Mutating a minibinder against a bacterial anti-sigma factor antagonist

The target is a bacterial anti-sigma factor antagonist.

Target sequence: MELQVEQSGDIERLTFAGELTVQHSDKLRVSLMRTLDSVNHVFIDLENVTSVDLSCLQLLCSACHSSQKLNKLLTITDKRPEIFKKAIEDAGYSRHVGCASTINKSCLWIENGN

Starting binder sequence: SLKEKIRIVLKLYKKASKNPELKEFMENSMELFKEIVSDPEVSEKQKETATDQSMKTALVYLKRN

In silico complex, binder last:
Amino acid sequence: MELQVEQSGDIERLTFAGELTVQHSDKLRVSLMRTLDSVNHVFIDLENVTSVDLSCLQLLCSACHSSQKLNKLLTITDKRPEIFKKAIEDAGYSRHVGCASTINKSCLWIENGN
Amino acid sequence: SLKEKIRIVLKLYKKASKNPELKEFMENSMELFKEIVSDPEVSEKQKETATDQSMKTALVYLKRN
């Protein structure tokens, strides 16, 4: 798992590449928690991610819930790999369960807040 | 057997949530899991996938701690 962090003012972009699996989930968890402590708007870029399992989806969901409690925004950017979309569908997450942000009324899992 | 696996997953998540560092993550993951397996629009195959992967995740975190 590779991670690049770009911060500009009150926004931080986390760019992940490689495998977002349970073996790397602690690094993912810590990076999400640190970012939510630092800025009010988080963008997560998954374009170059090659493997995803449910632990990644659970962590992103948990981070989204934490952002809502803090009145902060967490958004996954538009270029989402097919393996990420497939993992969401296979586990039934595409039904907006546990993922919607009440602040921006969009679903973390589906592009454009559907 | 799916119901039995679901009960096991919930017990594992509750156990893992006793670690203060992981408590919020494990509790949020457990609630999401409950929402998925109780949703009538989620297929049995999707529920099996979510259950099996949730069990694997919980076991990895318990093994680390």

All structures and outcomes here come from computed predictions, and no affinity has been measured.

Trial 1. The starting binder is the first template, the best design so far against which a variant is judged. Gln46Phe replaces a residue in binder helix 3 that hydrogen-bonds to the backbone of target Glu89 and rests against Gly92. The mutation is predicted to be strongly deleterious and is discarded. The variant cannot be placed reliably on the target, probably because the bulky ring cannot supply the amide's hydrogen bond.

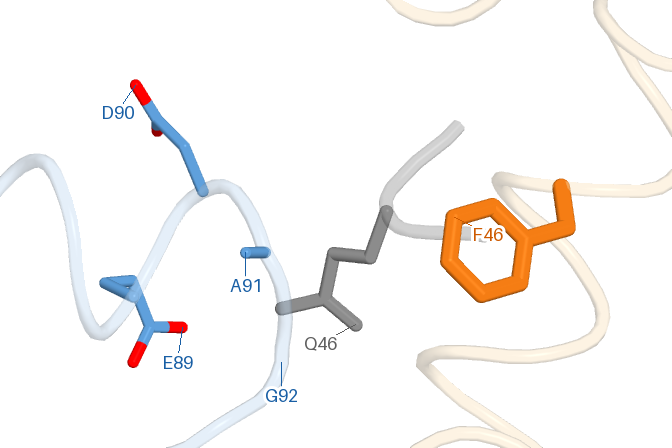
Gln46Phe overlaid on the template's pose near target Glu89 and Gly92, with the old side chain gray, the new one orange and target residues blue. Each close-up shows one of several predicted models, with close polar atoms joined by dashes; only those that persist from model to model count as bonds in the text.

Trial 2. Lys3Glu reverses a charge early in helix 1, where the lysine has no lasting contact with the target. This is predicted to be beneficial, and the variant becomes the template. Glu3 also stays clear of the target, although binder Thr57 now meets target Val22. The contacts offer little explanation; an acidic residue near the start of a helix may stabilize it.

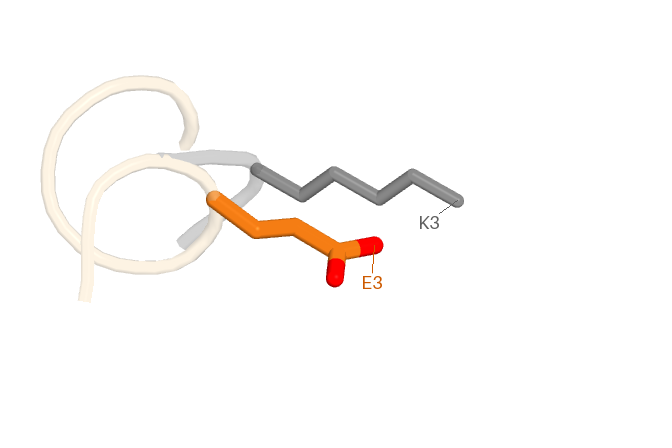
Lys3Glu, with no target residue near enough to be drawn.

Trial 3. Phe25Gly + Glu41Asp + Ala50Arg + Arg64Asn spans much of the interface. Phe25, in helix 2, lies against target Gln58, Leu59 and Ser62, and loop residue Glu41 grazes Arg95. In helix 3, Ala50 touches target Ala91 and Arg64 forms a salt bridge with Asp26. Predicted to be strongly deleterious, the set is dropped. No dependable binding mode emerges. Glycine may weaken helix 2 and arginine may crowd Ala91, but neither is tested alone.

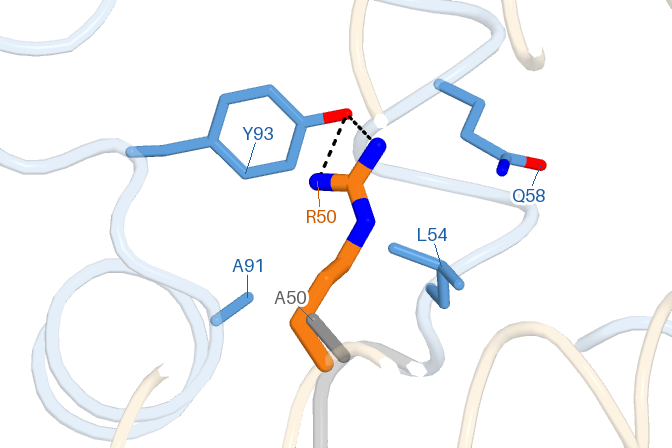
Ala50Arg near target Leu54, Gln58, Ala91 and Tyr93.

Trial 4. Glu21Gln + Phe25Trp + Glu35Val + Gln46Ala alters helices 2 and 3. Glu21 skims target Arg29, Phe25 covers Gln58, Leu59 and Ser62, Glu35 brushes His96 through Gly98, and Gln46 bonds to the Glu89 backbone. The combination is predicted to be strongly deleterious, so the template stays. Gln21 remains marginal, Trp25 trades target Gln58 for Arg29, and Val35 settles against Val97. Ala46 hardly reaches the target, while binder Thr49 and Thr57 lose contacts. Given trial 1, the missing Gln46 hydrogen bond is a likely contributor.

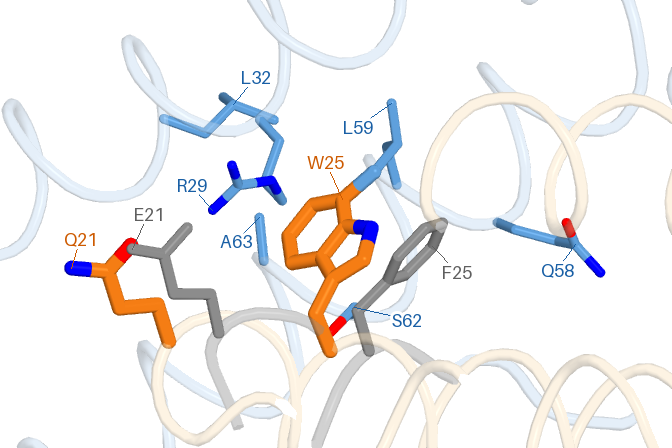
Phe25Trp + Glu21Gln near target Arg29, Gln58, Leu59 and Ser62.

Trial 5. Asn28Val + Leu32Lys changes neighboring turns of helix 2. Asn28 hydrogen-bonds to target Ser62, and Leu32 contacts Cys61 and Gly98. The pair is predicted to be strongly beneficial and is carried forward in the new template. Val28 fits against target Cys61, Ser62 and His65, and Lys32 lies along Cys61 and Tyr93. Binder Tyr61 gains a hydrogen bond to target Gln58, while binder Gln53 loses one to the Leu54 backbone. Valine's broader packing may outweigh asparagine's lost bond, and lysine's long hydrocarbon stem can stand in for leucine. Neither mutation can be credited separately.

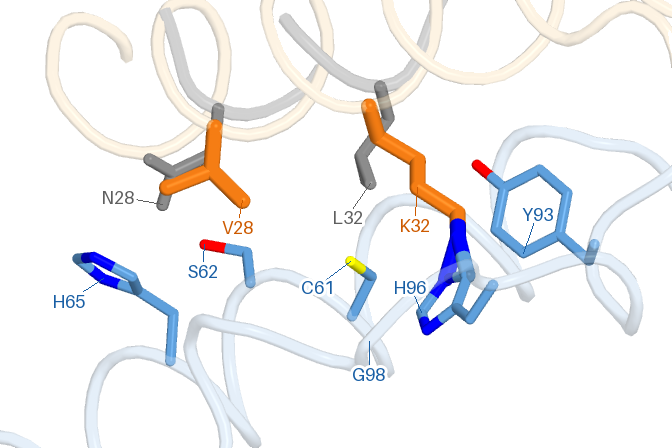
Leu32Lys + Asn28Val near target Cys61, Ser62, His65 and Tyr93.

Trial 6. Tyr13Glu + Val28Ile + Glu41Val + Gln46Val reaches all three helices and a loop. Tyr13, in helix 1, hydrogen-bonds to target Gln58, Val28 sits against Cys61, Ser62 and His65, Glu41 touches Arg95, and Gln46 bonds to Glu89. Together they are predicted to be strongly deleterious and are not kept. The complex has no trustworthy arrangement. Losing Gln46 could be enough, so the result says little about the other substitutions.

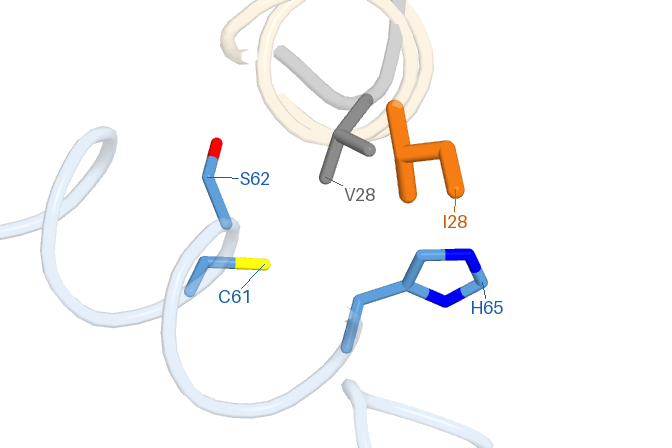
Val28Ile near target Cys61, Ser62 and His65.

Trial 7. Glu21Ser + Leu22Arg + Phe25Gln + Gln46Pro comes next. Glu21 bonds through its backbone to target Arg29, which Leu22 also touches; Phe25 rests on Gln58 and Leu59, and Gln46 bonds to Glu89. This variant is predicted to be strongly deleterious, leaving the template unchanged. Arg22 forms a salt bridge with target Asp26 and Gln25 retains Leu59, but Ser21 and Pro46 make only glancing contact. Binder Thr57 also loses target Val22, and binder Tyr61 its bond to Gln58. Proline cannot reproduce glutamine's hydrogen bonding and may distort helix 3, which the new salt bridge apparently cannot offset.

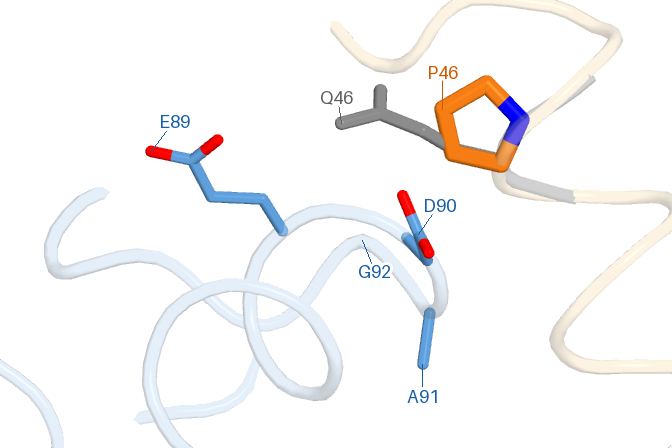
Gln46Pro near target Glu89, Asp90, Ala91 and Gly92.

Trial 8. Val42Ile enlarges a binder loop residue that leans on target Arg95. The change is predicted to be neutral and is not adopted. Ile42 touches target Gly92 instead, so one small contact seems simply to replace another.

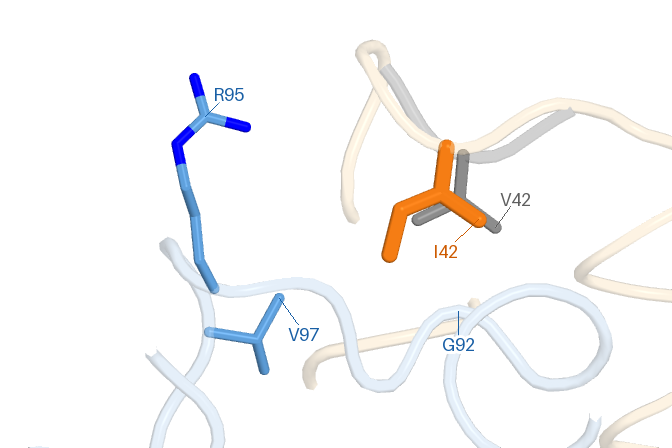
Val42Ile near target Gly92, Arg95 and Val97.

Trial 9. Glu41Lys reverses the charge of the adjacent loop residue, which also lies against target Arg95. The reversal is predicted to be neutral, and the template stands. Lys41 makes no persistent target contact, while binder Thr57 gains a hydrogen bond to target Gln58. A flexible lysine can probably turn toward solvent and avoid the like charge.

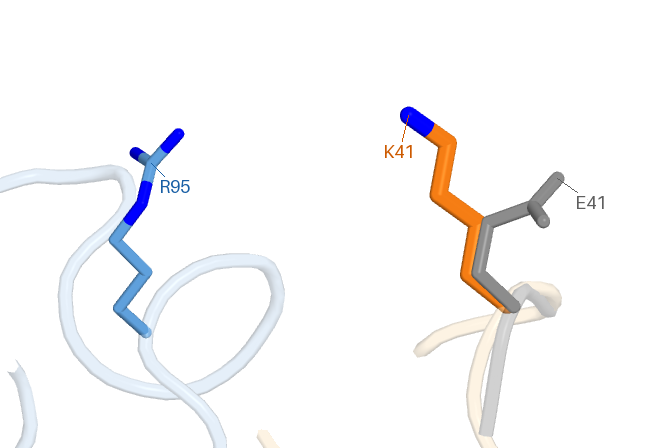
Glu41Lys near target Arg95.

Trial 10. Glu24Ser + Ser54Gly shortens two side chains. Glu24, in helix 2, forms a salt bridge with target Lys69, and Ser54, in helix 3, just brushes target Leu54 and Gln58. The net effect is predicted to be neutral, and neither mutation is kept. Ser24 grazes target Ser62 and Gly54 grazes Leu54. Elsewhere, binder Glu21 gains a salt bridge with target Arg29 and binder Gln53 bonds to the Leu54 backbone. The Lys69 bridge may be worth little, or these gains may compensate.

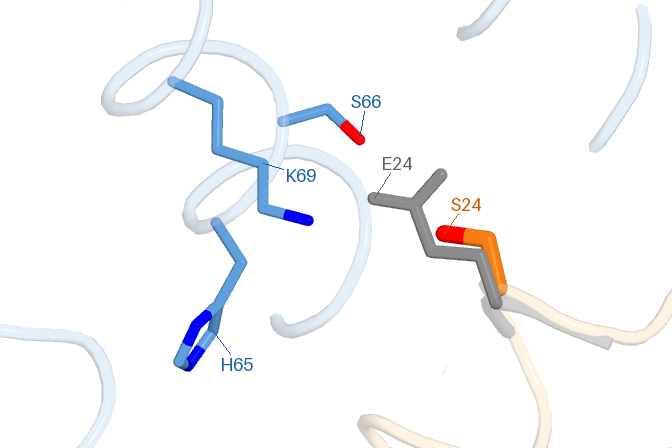
Glu24Ser near target His65, Ser66 and Lys69.

Trial 11. Phe25Leu + Val28Ala + Ala50Lys + Gln53Phe shrinks two residues in helix 2 and enlarges two in helix 3. Phe25 contacts target Gln58 and Leu59; Val28 meets Cys61, Ser62 and His65; Ala50 touches Ala91; and Gln53 touches Leu54. The set is predicted to be strongly deleterious and is rejected. No convincing complex is obtained. Alanine may underfill the site at 28, or lysine at 50 may bury a charge, as arginine might have in trial 3.

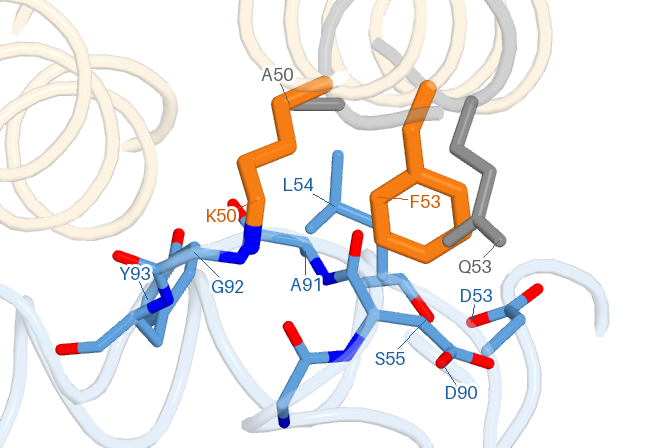
Gln53Phe + Ala50Lys overlaid on the template's pose near target Leu54, Asp90, Ala91 and Tyr93.

Trial 12. Leu22Glu + Ala50Leu + Thr57Ile + Tyr61Thr mostly concerns helix 3. Leu22 touches target Arg29, Ala50 touches Ala91, Thr57 contacts Val22 and Ser55, and Tyr61 rests on Val22 while bonding to Gln58. Overall the variant is predicted to be neutral, so the template is retained. Leu50 and Ile57 both extend to target Leu54, but Thr61 loses contact and Glu22 sits near the like-charged Asp26. Binder Glu21 gains a salt bridge with target Arg29. Gains and losses may cancel, and position 50 evidently has room for a larger nonpolar residue in this setting.

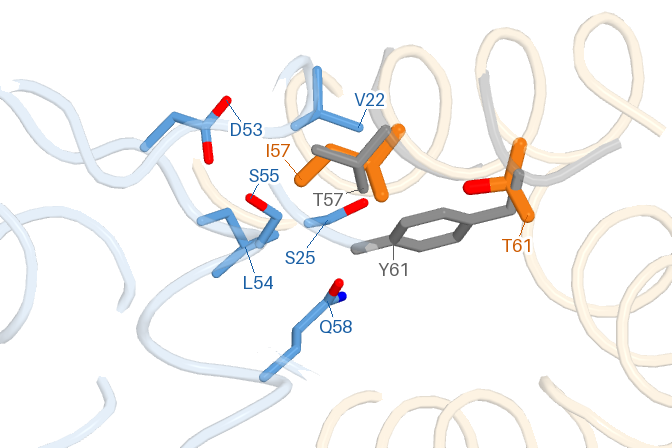
Thr57Ile + Tyr61Thr near target Val22, Leu54, Ser55 and Gln58.

Trial 13. Arg64Leu replaces a residue at the end of helix 3 that bonds to the backbone of target Val22 and Gln23 and forms a salt bridge with Asp26. It is predicted to be neutral and is not retained. Leu64 has no stable target contact, though binder Thr57 gains a bond to target Gln58. Polar contacts at an interface's edge compete with water, which may explain why these seem dispensable.

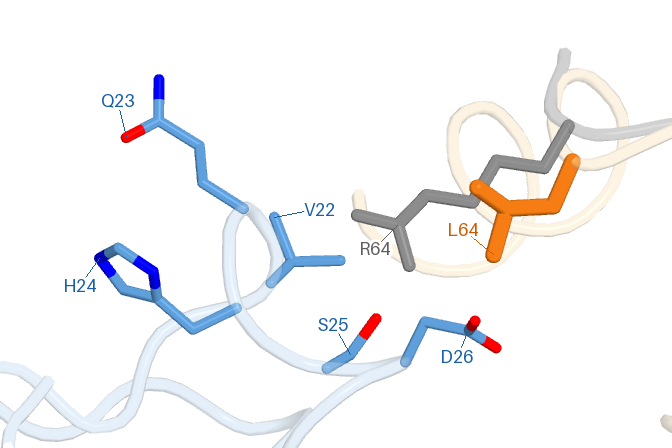
Arg64Leu near target Val22, Gln23 and Asp26.

Trial 14. Glu21Leu + Met26Ala + Val28Leu + Lys32Ile is confined to helix 2. Glu21 bonds through its backbone to target Arg29, Met26 has no regular target contact, Val28 meets Cys61, Ser62 and His65, and Lys32 lies on Cys61 and Tyr93. These mutations are predicted to be strongly deleterious as a group, and the template stays. The binder's placement becomes uncertain. Both residues introduced in trial 5 are replaced, so a poorer fit around target Cys61 is a plausible cause.

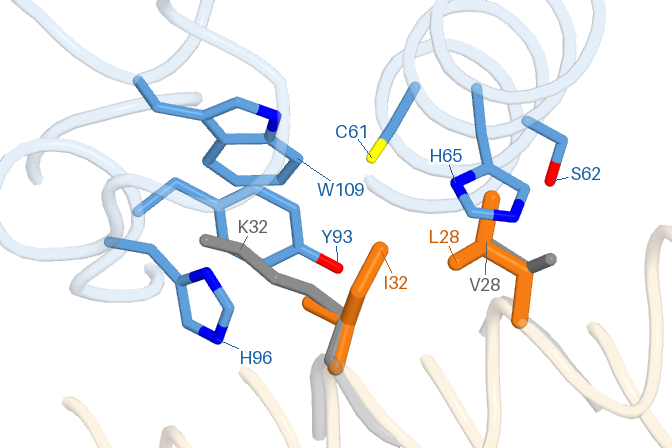
Lys32Ile + Val28Leu near target Cys61, Ser62, His65 and Tyr93.

Trial 15. Met26Ala + Thr49Phe + Thr57Val + Tyr61Val combines one helix 2 mutation with three in helix 3. Met26 has no lasting target contact, Thr49 touches target Asp90, Thr57 contacts Val22 and Ser55, and Tyr61 meets Val22 and bonds to Gln58. The combination is predicted to be beneficial and becomes the template. Phe49 covers target Asp90 and Ala91, Val57 keeps Ser55, Val61 makes only light contact, and Ala26 stays clear. Binder Tyr13 now presses against target Gln58, and binder Glu24 bonds to Ser66. The added nonpolar surface at 49 may help, but no mutation is isolated. Ala26's presence here suggests it was not the main problem in trial 14.

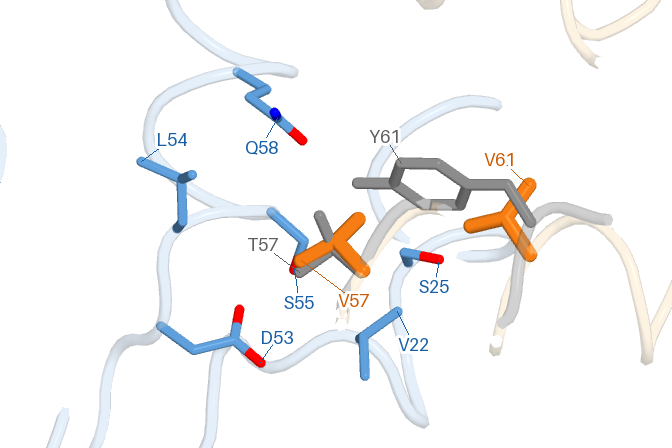
Thr57Val + Tyr61Val near target Val22, Ser25, Ser55 and Gln58.

Trial 16. Asp39Tyr replaces a binder loop residue that lies against target Arg95 and forms a salt bridge with it. On its own it is predicted to be strongly deleterious, and it is discarded. The variant lacks a reliable docked position. Aspartate probably serves as the main charge partner of Arg95, a role Glu41 did not appear to have, though tyrosine's bulk could also disturb the loop.

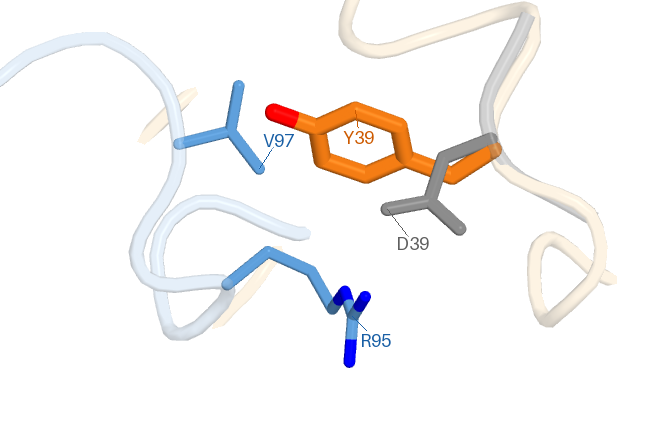
Asp39Tyr overlaid on the template's pose near target Arg95 and Val97.

Trial 17. Arg64Met changes the arginine that now bonds to target Ser25 and the Val22 backbone and pairs with Asp26. The substitution is predicted to be neutral, leaving the template in place. Met64 only skims these residues; binder Val57 gains target Leu54, and binder Lys32 loses target Cys61. As in trial 13, the arginine's polar network seems to contribute little.

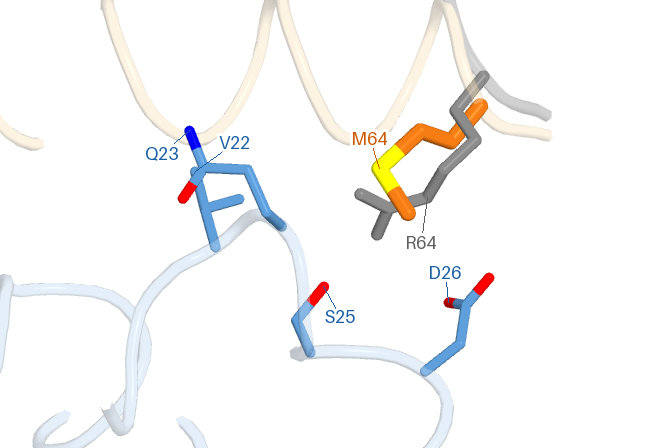
Arg64Met near target Val22, Gln23, Ser25 and Asp26.

Trial 18. Phe25Val removes the helix 2 ring that rests on target Gln58 and Leu59. This is predicted to be neutral, and the template keeps Phe25. Val25 contacts target Arg29, Leu59 and Ser62, and binder Ile36 gains Gly92. An aromatic ring therefore seems unnecessary here, a reason for caution in blaming position 25 for the losses in trials 3, 4, 7 and 11.

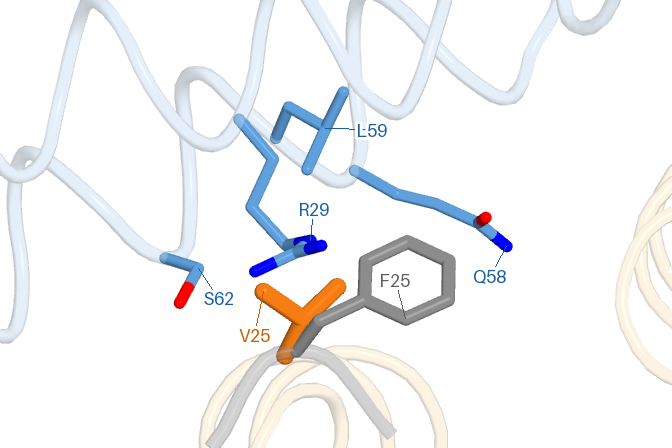
Phe25Val near target Arg29, Gln58, Leu59 and Ser62.

Trial 19. Glu24Arg reverses the charge of a helix 2 residue that hydrogen-bonds to target Ser66. The mutation is predicted to be neutral and is not adopted. Arg24 bonds to the same serine, whose hydroxyl can either donate or accept a hydrogen bond. Together with trial 10, this suggests that charge matters little at this position.

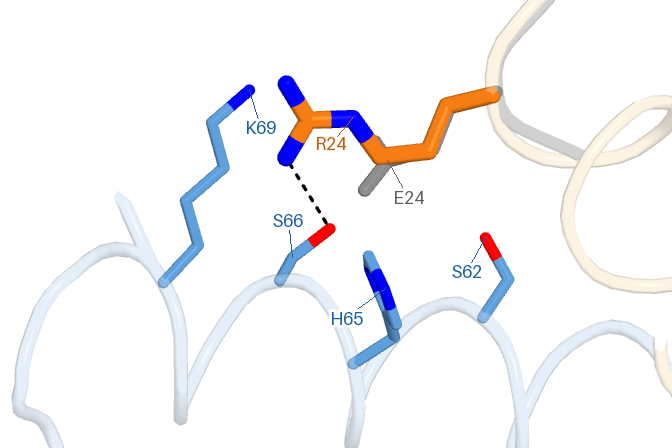
Glu24Arg near target Ser62, His65, Ser66 and Lys69.

The best design overall is the template from trial 15, carrying Lys3Glu + Met26Ala + Asn28Val + Leu32Lys + Thr49Phe + Thr57Val + Tyr61Val. Its interface is modelled with confidence and is predicted to be much better than that of the starting binder.

Final binder sequence: SLEEKIRIVLKLYKKASKNPELKEFAEVSMEKFKEIVSDPEVSEKQKEFATDQSMKVALVVLKRN

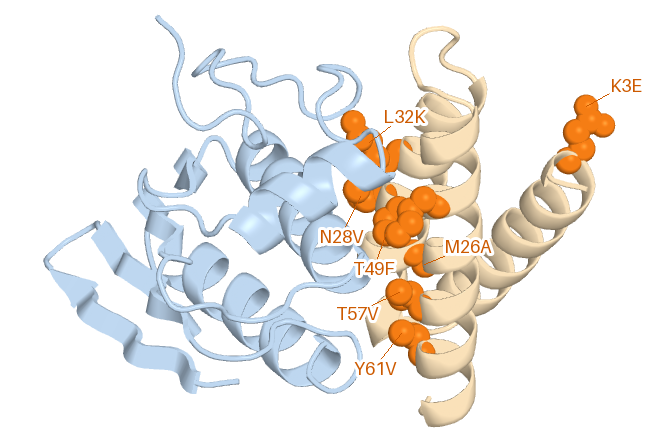
The final complex, with the target pale blue, the binder pale orange and side chains that differ from the start as orange spheres.

The predictions most clearly favor keeping two polar binder residues: Gln46, which hydrogen-bonds to target Glu89, and Asp39, which pairs with target Arg95. Replacing either alone with an aromatic residue is predicted to be strongly deleterious, as is every combination that removes Gln46.

For packing, they favor a compact nonpolar Val28 against target Cys61, Ser62 and His65, together with the long side chain of Lys32 along Cys61 and Tyr93. In helix 3, they favor Phe49 over target Asp90 and Ala91, accompanied by valines at 57 and 61. These preferences rest on grouped mutations. Glu3 is favored by itself, although it lies away from the interface.

Binder position 25 accepts phenylalanine or valine against target Leu59, and positions 24, 41, 42 and 64 tolerate the single substitutions tried without predicted gain. Beyond disturbing Gln46 or Asp39, the predictions argue more tentatively against resizing Val28 or placing a long, positively charged residue at position 50, beside target Ala91.